The target was a DUF7830 domain-containing protein from the thioautotrophic gill symbiont of Bathymodiolus thermophilus, and the binder was an antibody Fv.

Target sequence: MPTMTECIMNGNTISINKALTLRDQADNRGVNREDYLCTKCHKPVRAHKSGGSVGAHFEHHKRNPDCPFFKS

Starting Fv: VH: QVQLVQSGAEVKKPGASVKVSCKASGYTFTDYDMHWVRQAPGQGLEYMGWINPESGRTNYAQKFQGRVTMTRDTSISTVYMEVRRLRSDDTAVYYCATISKGFSVWGQGTLVTVSS VL: DIVMTQSPSSLSASVGDRVTITCRASQNIYNYLHWYQHEPGKAPKLLIYAANKLQGGVTSRFSGSGSGTDFTLTISTLQPEDFATYYCLQYRYRPFTFGGGTKVDIK

Structure prediction before any mutation:
């Protein structure tokens, strides 16, 4: 099962850990989060912290069956 | 002093290969994808593809699939772009660049001339 | 691949003229568009990023507008140093794609 651990931010590939850091910084400053895009289908994704048995990852805002990360 | 410094001009025969280097300085090399763009004489800018310096992942525009290989050496903050099976229409100036929101650094360009 | 259609392919104008260059994307690219200035023998120079934001160190004679599929670069008062070729670049979808360019010649 492919887990999405990279995204596109401003045209560049960034890791889930960098995305979580930037998201938390934006939240703490009260400014808008940067947009994150799927590396395969280019649709919007969001970053999730690790929890339970699932490591930190990205998932689609809306399910995209045409994407190789189709369960996200 | 943010800069990208490329290797020097090359003259090649058809069928040969060329490998152009691009050394980054003044910024965190692994924070930005490195993009390659070329311009043949009398033509517009043509996007070739990218490499992520942290992971080494690459993606090539369809035209260059199978002939282009990009690699990096993070220890010296350098990206390499190789074109194999050169043809005369590969004659161009080749640029490495960062392409991001508000951050733009371009190499000085490397002329590759392919002639019999 | 996203097709960027840039118009016109060339133009001639006088110093002091207002110059307008357009790019049309084959599908919605939101604001993921850069404008570059390119002189032969030099590296391309970023003028406008994210459709309408002026890059640091770039004269305010340049401005960008538009979103979605239709984008415009404006030079408010053409100067002799603006003689160059201009390119739009979309970076919403990989692979990135350039417009065909607009060569600006001074009359």
């Amino acid at each position: 099962m492919p887990t999405m651990t990279e995204c596109i931010m401003n045209g560049n590939t960034i890791s889930i850990n960098k995305a979580l850091t930037l998201r938390d910084q934006a939240d703490n400053r009260g400014v808008n989060r940067e947009d994150y895009l799927c590396t395969k289908c280019h649709k919007p994704v969001r970053a999730h912290k690790s929890g339970g048995s699932v490591g930190a990852h990205f998932e689609h805002h809306k399910r995209n069956p045409d994407c190789p990360f189709f369960k996200s | 002093q943010v800069q990208l410094v490329q290797s020097g001009a090359e003259v090649k025969k058809p069928g040969a290969s060329v490998k152009v280097s691009c050394k980054a300085s003044g910024y965190t090399f692994t924070d930005y994808d490195m993009h390659w763009v070329r311009q043949a004489p009398g033509q517009g800018l043509e996007y070739m593809g990218w490499i992520n310096p942290e992971s080494g992942r690459t993606n090539y525009a369809q035209k260059f699939q199978g002939r282009v290989t990009m690699t990096r050496d993070t220890s010296i903050s350098t990206v390499y772009m190789e074109v194999r099976r050169l043809r005369s229409d590969d004659t161009a100036v080749y640029y490495c660049a960062t392409i991001s929101k508000g951050f733009s650094v371009w190499g000085q360009g490397t002329l590759v001339t392919v002639s019999s | 691949d996203i097709v960027m259609t840039q118009s016109p392919s060339s133009l001639s104008a006088s110093v002091g003229d207002r110059v307008t260059i357009t790019c049309r994307a084959s599908q919605n690219i939101y604001n993921y568009l850069h404008w570059y200035q390119h002189e032969p023998g030099k590296a391309p120079k970023l003028l406008i990023y994210a459709a309408n934001k002026l890059q640091g160190g770039v004269t305010s004679r340049f401005s960008g507008s538009g979103s979605g599929t239709d984008f415009t670069l404006t030079i408010s008062t053409l100067q002799p140093e603006d003689f160059a070729t201009y390119y739009c670049l979309q970076y919403r979808y990989r692979p990135f794609t350039f417009g065909g360019g607009t060569k600006v010649d001074i009359k």

The site on the target centred on the Asn10–Gly11 loop and the flanking strand residues Glu6, Ile8, Asn12 and Thr13. It extended to Lys18 in a helix and to the loop residues Asp35, Leu37 and His42. Antibody residues are marked heavy or light and numbered sequentially along each chain. Every gain, loss or lack of change described here was a computational estimate, as was every structure, and none was measured.

## Design 1: heavy Lys101Asn

Predicted affinity rose with heavy Lys101Asn, in CDR-H3. The lysine had rested against target Asn10 and formed a salt bridge with target Glu34. Asparagine gave up the bridge but stayed against Asn10 and hydrogen-bonded to it. A short amide pairing with another amide may have been worth more than an ion pair on a long, flexible side chain. This became the working design.

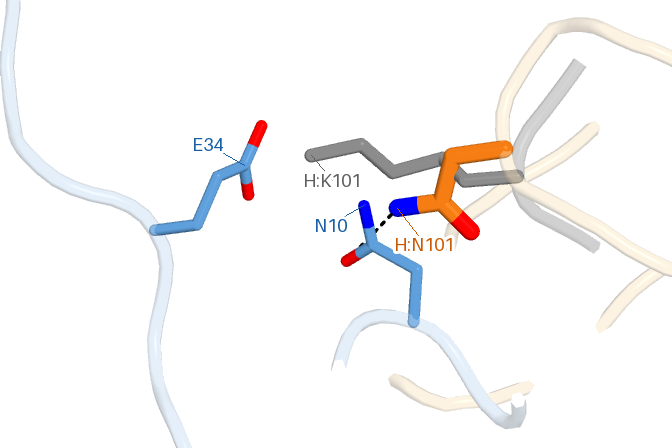
Heavy Lys101Asn beside target Asn10 and Glu34, with the old side chain gray, the new one orange and target residues blue. In every panel, a dashed line is a polar contact in that particular model; the text counts only contacts that most of the models share.

## Design 2: light Phe96Asn

Light Phe96Asn, in CDR-L3, brought a large predicted loss. The ring had covered target Gly11, whereas asparagine made no lasting contact. New packing elsewhere, of heavy Arg57 against target Glu6 and light Arg94 against target His42, did not compensate. Glycine leaves its backbone exposed, and a broad ring probably suited that surface better than a small polar group.

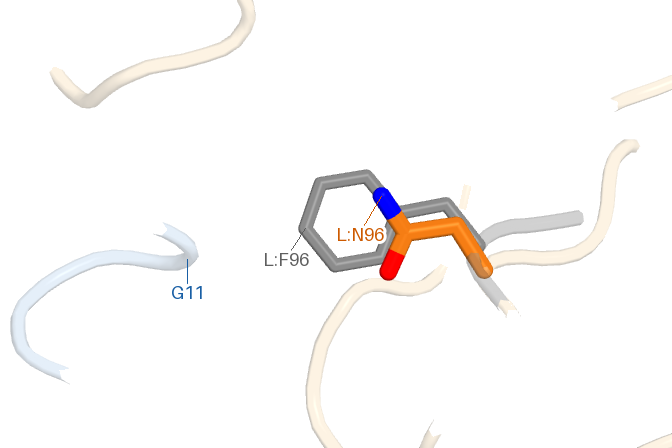
Light Phe96Asn with target Gly11.

## Design 3: light Tyr93Phe

With light Tyr93Phe, also in CDR-L3, predicted affinity was essentially unchanged. Either ring lay against target His42, suggesting that the hydroxyl added little. The working design kept its tyrosine.

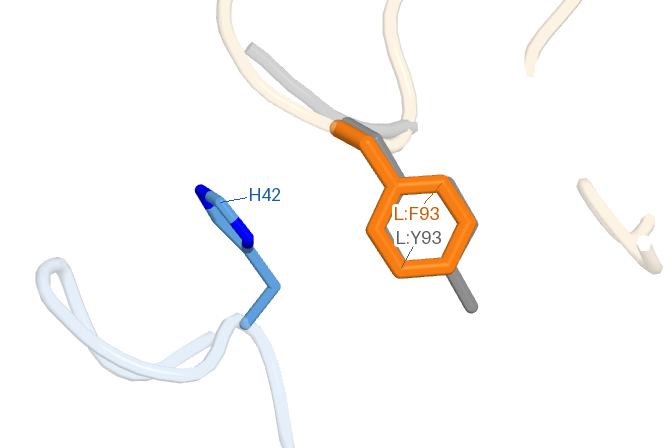
Light Tyr93Phe next to target His42.

## Design 4: light Arg92Tyr

The light Arg92Tyr design was far inferior by the score. This CDR-L3 arginine had leaned on target Leu37 and hydrogen-bonded to the backbone of target His42. With tyrosine, the complex could not be modelled reliably, so the new contacts were unknown. Arginine offers a flexible aliphatic stem and a hydrogen-bonding tip, a combination that a rigid ring may have been unable to reproduce.

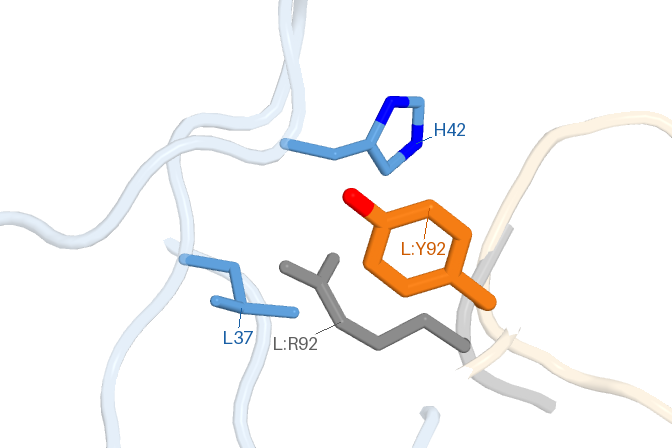
Light Arg92Tyr with target Leu37 and His42.

## Design 5: heavy Ser100Pro

Heavy Ser100Pro, in CDR-H3, made predicted affinity fall sharply. Serine had hydrogen-bonded to target Asn12, and proline held no consistent contact. Proline lacks both a hydroxyl and a backbone NH, and it restricts the main chain, so it may have disturbed the loop as well as removing a polar partner for the target.

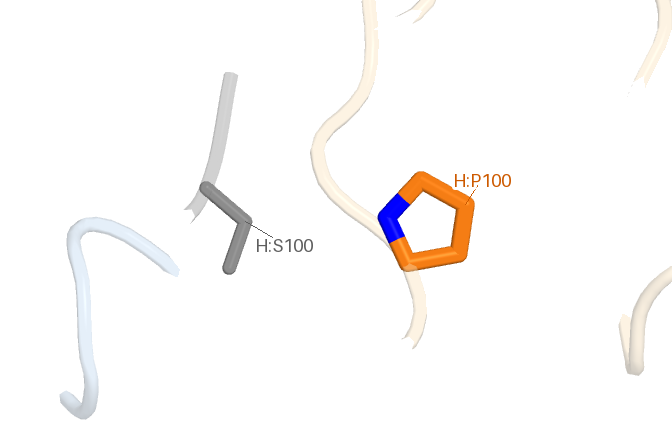
Heavy Ser100Pro, with the old binder laid onto the new pose and no target residue near enough to draw.

## Design 6: light Tyr32Trp

Light Tyr32Trp underperformed badly in silico. The tyrosine, in CDR-L1, had sat against target Leu37, but the tryptophan variant yielded no trustworthy binding geometry. Both side chains are aromatic, so the extra bulk or different shape of the indole was a plausible cause, though no contacts were available to confirm it.

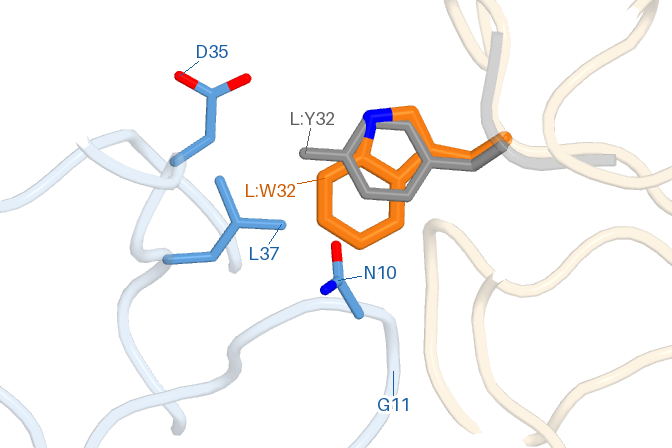
Light Tyr32Trp with target Asn10, Gly11, Asp35 and Leu37.

## Design 7: heavy Glu54Pro

Heavy Glu54Pro, in CDR-H2, gave a predicted gain. In the working design the glutamate had formed a salt bridge with target Lys18, while proline had no persistent partner, so the contacts did not explain the result. Proline may have steadied the turn, and the bridge may have been dispensable because heavy Asp31 could also pair with that lysine. The mutation joined heavy Lys101Asn in the working design.

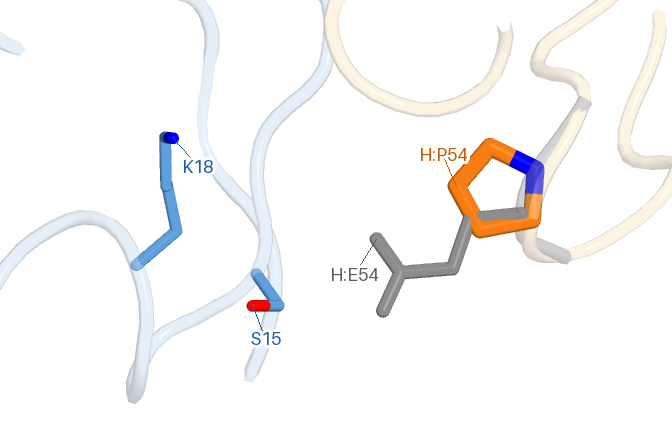
Heavy Glu54Pro near target Ser15 and Lys18.

## Design 8: light Tyr91Met

Predicted affinity fell with light Tyr91Met, in CDR-L3. Tyrosine had packed against target Asn10, and methionine met target Gly11 instead. A flat ring probably made a better surface for the planar asparagine amide than a flexible thioether could.

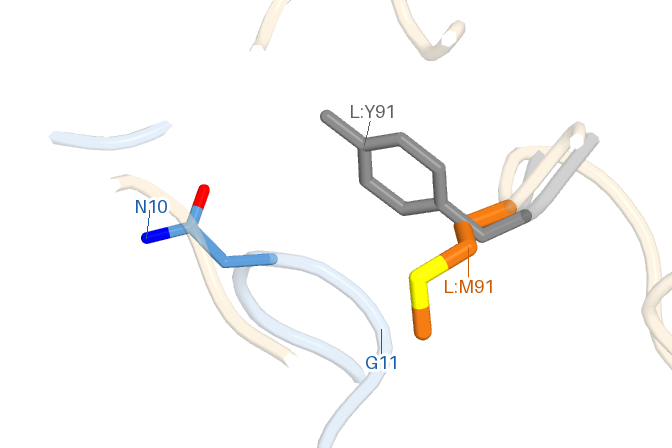
Light Tyr91Met with target Asn10 and Gly11.

## Design 9: heavy Ser100Thr

Heavy Ser100Thr came out about level with the working design. The hydrogen bond to target Asn12 gave way to one with the backbone of target Asn10, and heavy Asn52 lost its bond to the backbone of target Thr13. Set beside the proline result, this suggested that a small hydrogen-bonding residue or an unconstrained backbone mattered more than the particular partner. Serine was retained.

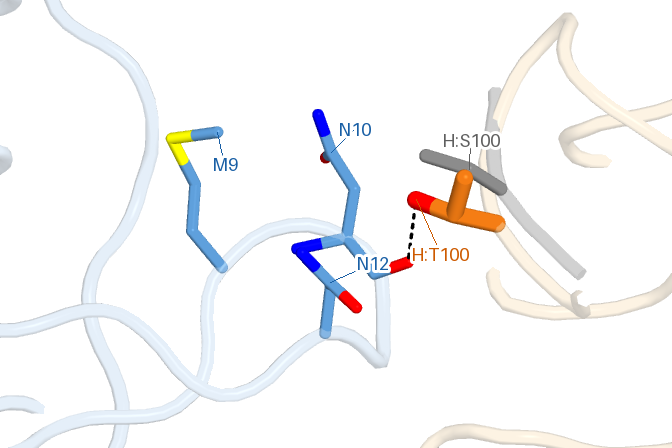
Heavy Ser100Thr with target Met9, Asn10 and Asn12.

## Design 10: light Arg94Ala

Light Arg94Ala caused a steep predicted loss. From CDR-L3, the arginine had lain against target Ile8 and hydrogen-bonded to target Thr13 and the Gly11 backbone, while its own backbone bonded to target His42. The alanine variant could not be placed on the target with confidence. A methyl group presumably fell well short of the surface that arginine had spanned.

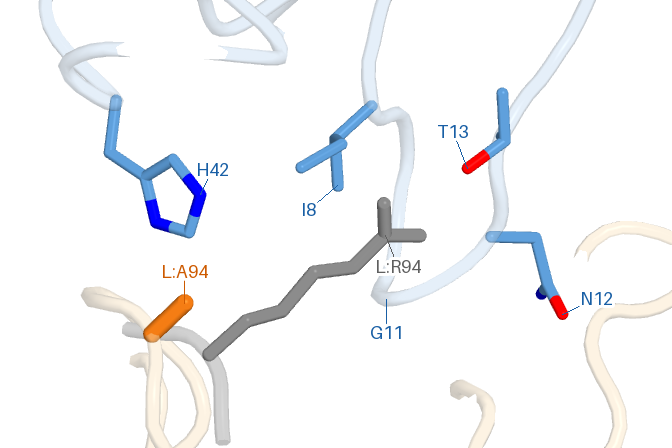
Light Arg94Ala with target Ile8, Gly11, Asn12, Thr13 and His42.

## Design 11: light Arg94His

Light Arg94His was also far inferior by the score, and again no dependable model of the complex emerged. Histidine can form hydrogen bonds, but it is shorter than arginine and mostly uncharged. Together with alanine, it pointed to a need for arginine's reach and guanidinium group to engage target Ile8, Gly11 and Thr13 at once.

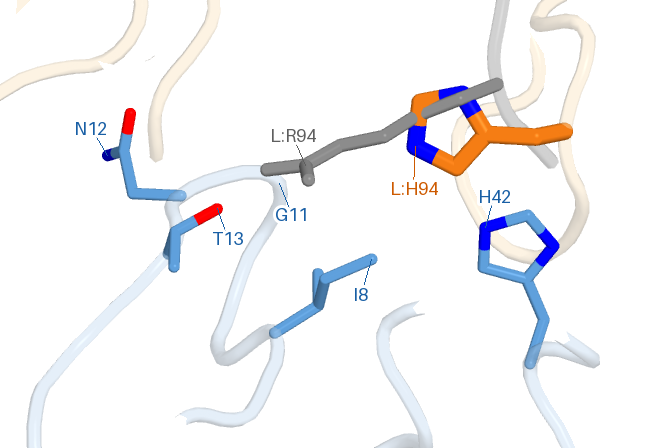
Light Arg94His alongside target Ile8, Gly11, Asn12, Thr13 and His42.

## Design 12: heavy His35Leu

Heavy His35Leu, in CDR-H1, left predicted affinity about where it was. Histidine had only grazed target Gly11 and Asn12, and leucine made no sustained contact. Such a marginal touch apparently cost little to lose. The mutation was not carried forward.

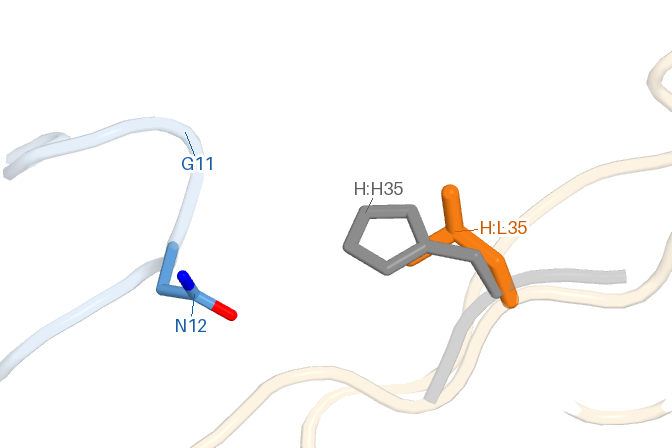
Heavy His35Leu with target Gly11 and Asn12.

## Design 13: heavy His35Gln

Heavy His35Gln outperformed the working design in silico. Like histidine, glutamine merely brushed target Gly11 and Asn12, so the contacts offered no explanation. Since leucine had been neutral, removing the imidazole was probably not enough, and a flexible polar amide may have fitted better beneath the binding loops. The working design took up this mutation.

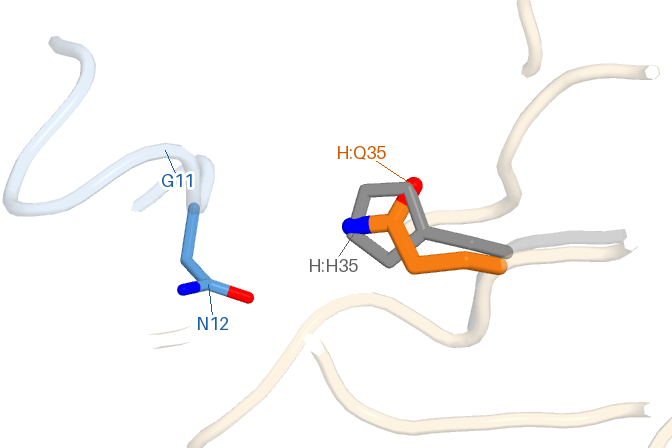
Heavy His35Gln near target Gly11 and Asn12.

## Design 14: heavy Asp33Ser

After heavy Asp33Ser, in CDR-H1, predicted affinity fell a long way. The aspartate had nestled against target Asn12 and Thr13, hydrogen-bonding to both the side chain and backbone of Thr13, while its own backbone bonded to Asn12. The serine variant's placement was too uncertain to interpret. A short, neutral hydroxyl probably could not stand in for the carboxylate in that network.

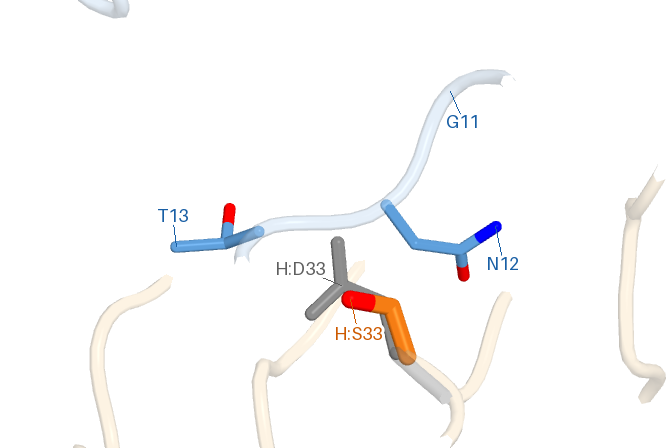
Heavy Asp33Ser, with the variant laid onto the earlier design's pose beside target Gly11, Asn12 and Thr13.

## Design 15: light Tyr91Phe

Light Tyr91Phe produced neither a clear predicted gain nor a loss. Phenylalanine rested against target Asn10 as tyrosine had. Given the loss with methionine, the aromatic ring seemed to be the useful feature and the hydroxyl optional. Tyrosine stayed in the working design.

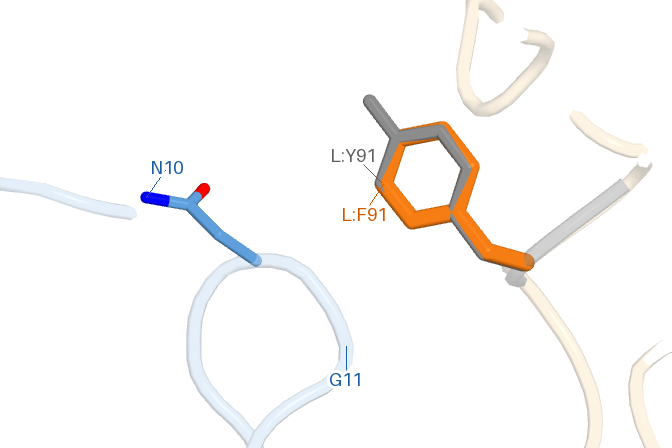
Light Tyr91Phe with target Asn10 and Gly11.

## The final design and what the predictions favored

The best design combined heavy Lys101Asn, Glu54Pro and His35Gln with the original light chain. It was far superior to the starting Fv by the score, and its interface was predicted with moderate confidence.

Final Fv: VH: QVQLVQSGAEVKKPGASVKVSCKASGYTFTDYDMQWVRQAPGQGLEYMGWINPPSGRTNYAQKFQGRVTMTRDTSISTVYMEVRRLRSDDTAVYYCATISNGFSVWGQGTLVTVSS VL: DIVMTQSPSSLSASVGDRVTITCRASQNIYNYLHWYQHEPGKAPKLLIYAANKLQGGVTSRFSGSGSGTDFTLTISTLQPEDFATYYCLQYRYRPFTFGGGTKVDIK

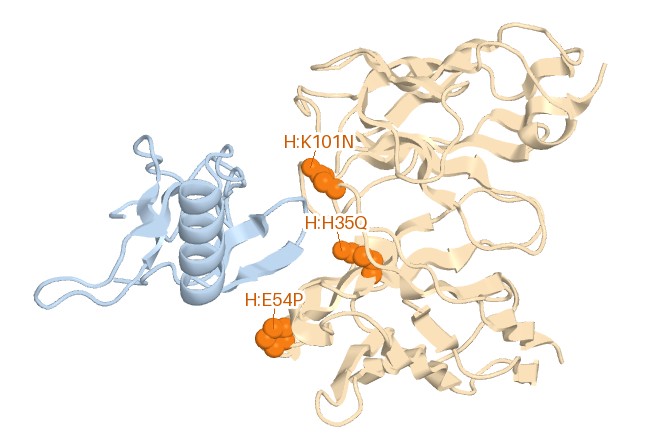
The whole final complex, with the target pale blue, the binder pale orange and the side chains that differ from the start as orange spheres.

The predictions favored a binder that met target Asn10 to Thr13 with well-placed polar groups. Heavy Asp33 and light Arg94 appeared central, presenting a carboxylate and a long, basic side chain to target Thr13 and its neighbours. In CDR-H3, serine or threonine suited heavy 100, and asparagine was preferred to lysine at heavy 101. Heavy Asp31 and Arg57 supplied salt bridges to target Lys18 and Glu6, although neither was tested by mutation.

Around this polar core, the models favored aromatic rings at light 32, 91, 93 and 96, against target Leu37, Asn10, His42 and Gly11 respectively, along with arginine at light 92. Tyrosine and phenylalanine served about equally at light 91 and 93. Proline at heavy 54 and glutamine at heavy 35 helped with little or no direct contact, possibly by supporting the loops.

The changes to avoid, by these predictions, were shortening heavy Asp33 or light Arg94, placing proline at heavy 100, putting tryptophan at light 32 or tyrosine at light 92, and giving up the ring at light 91 or 96.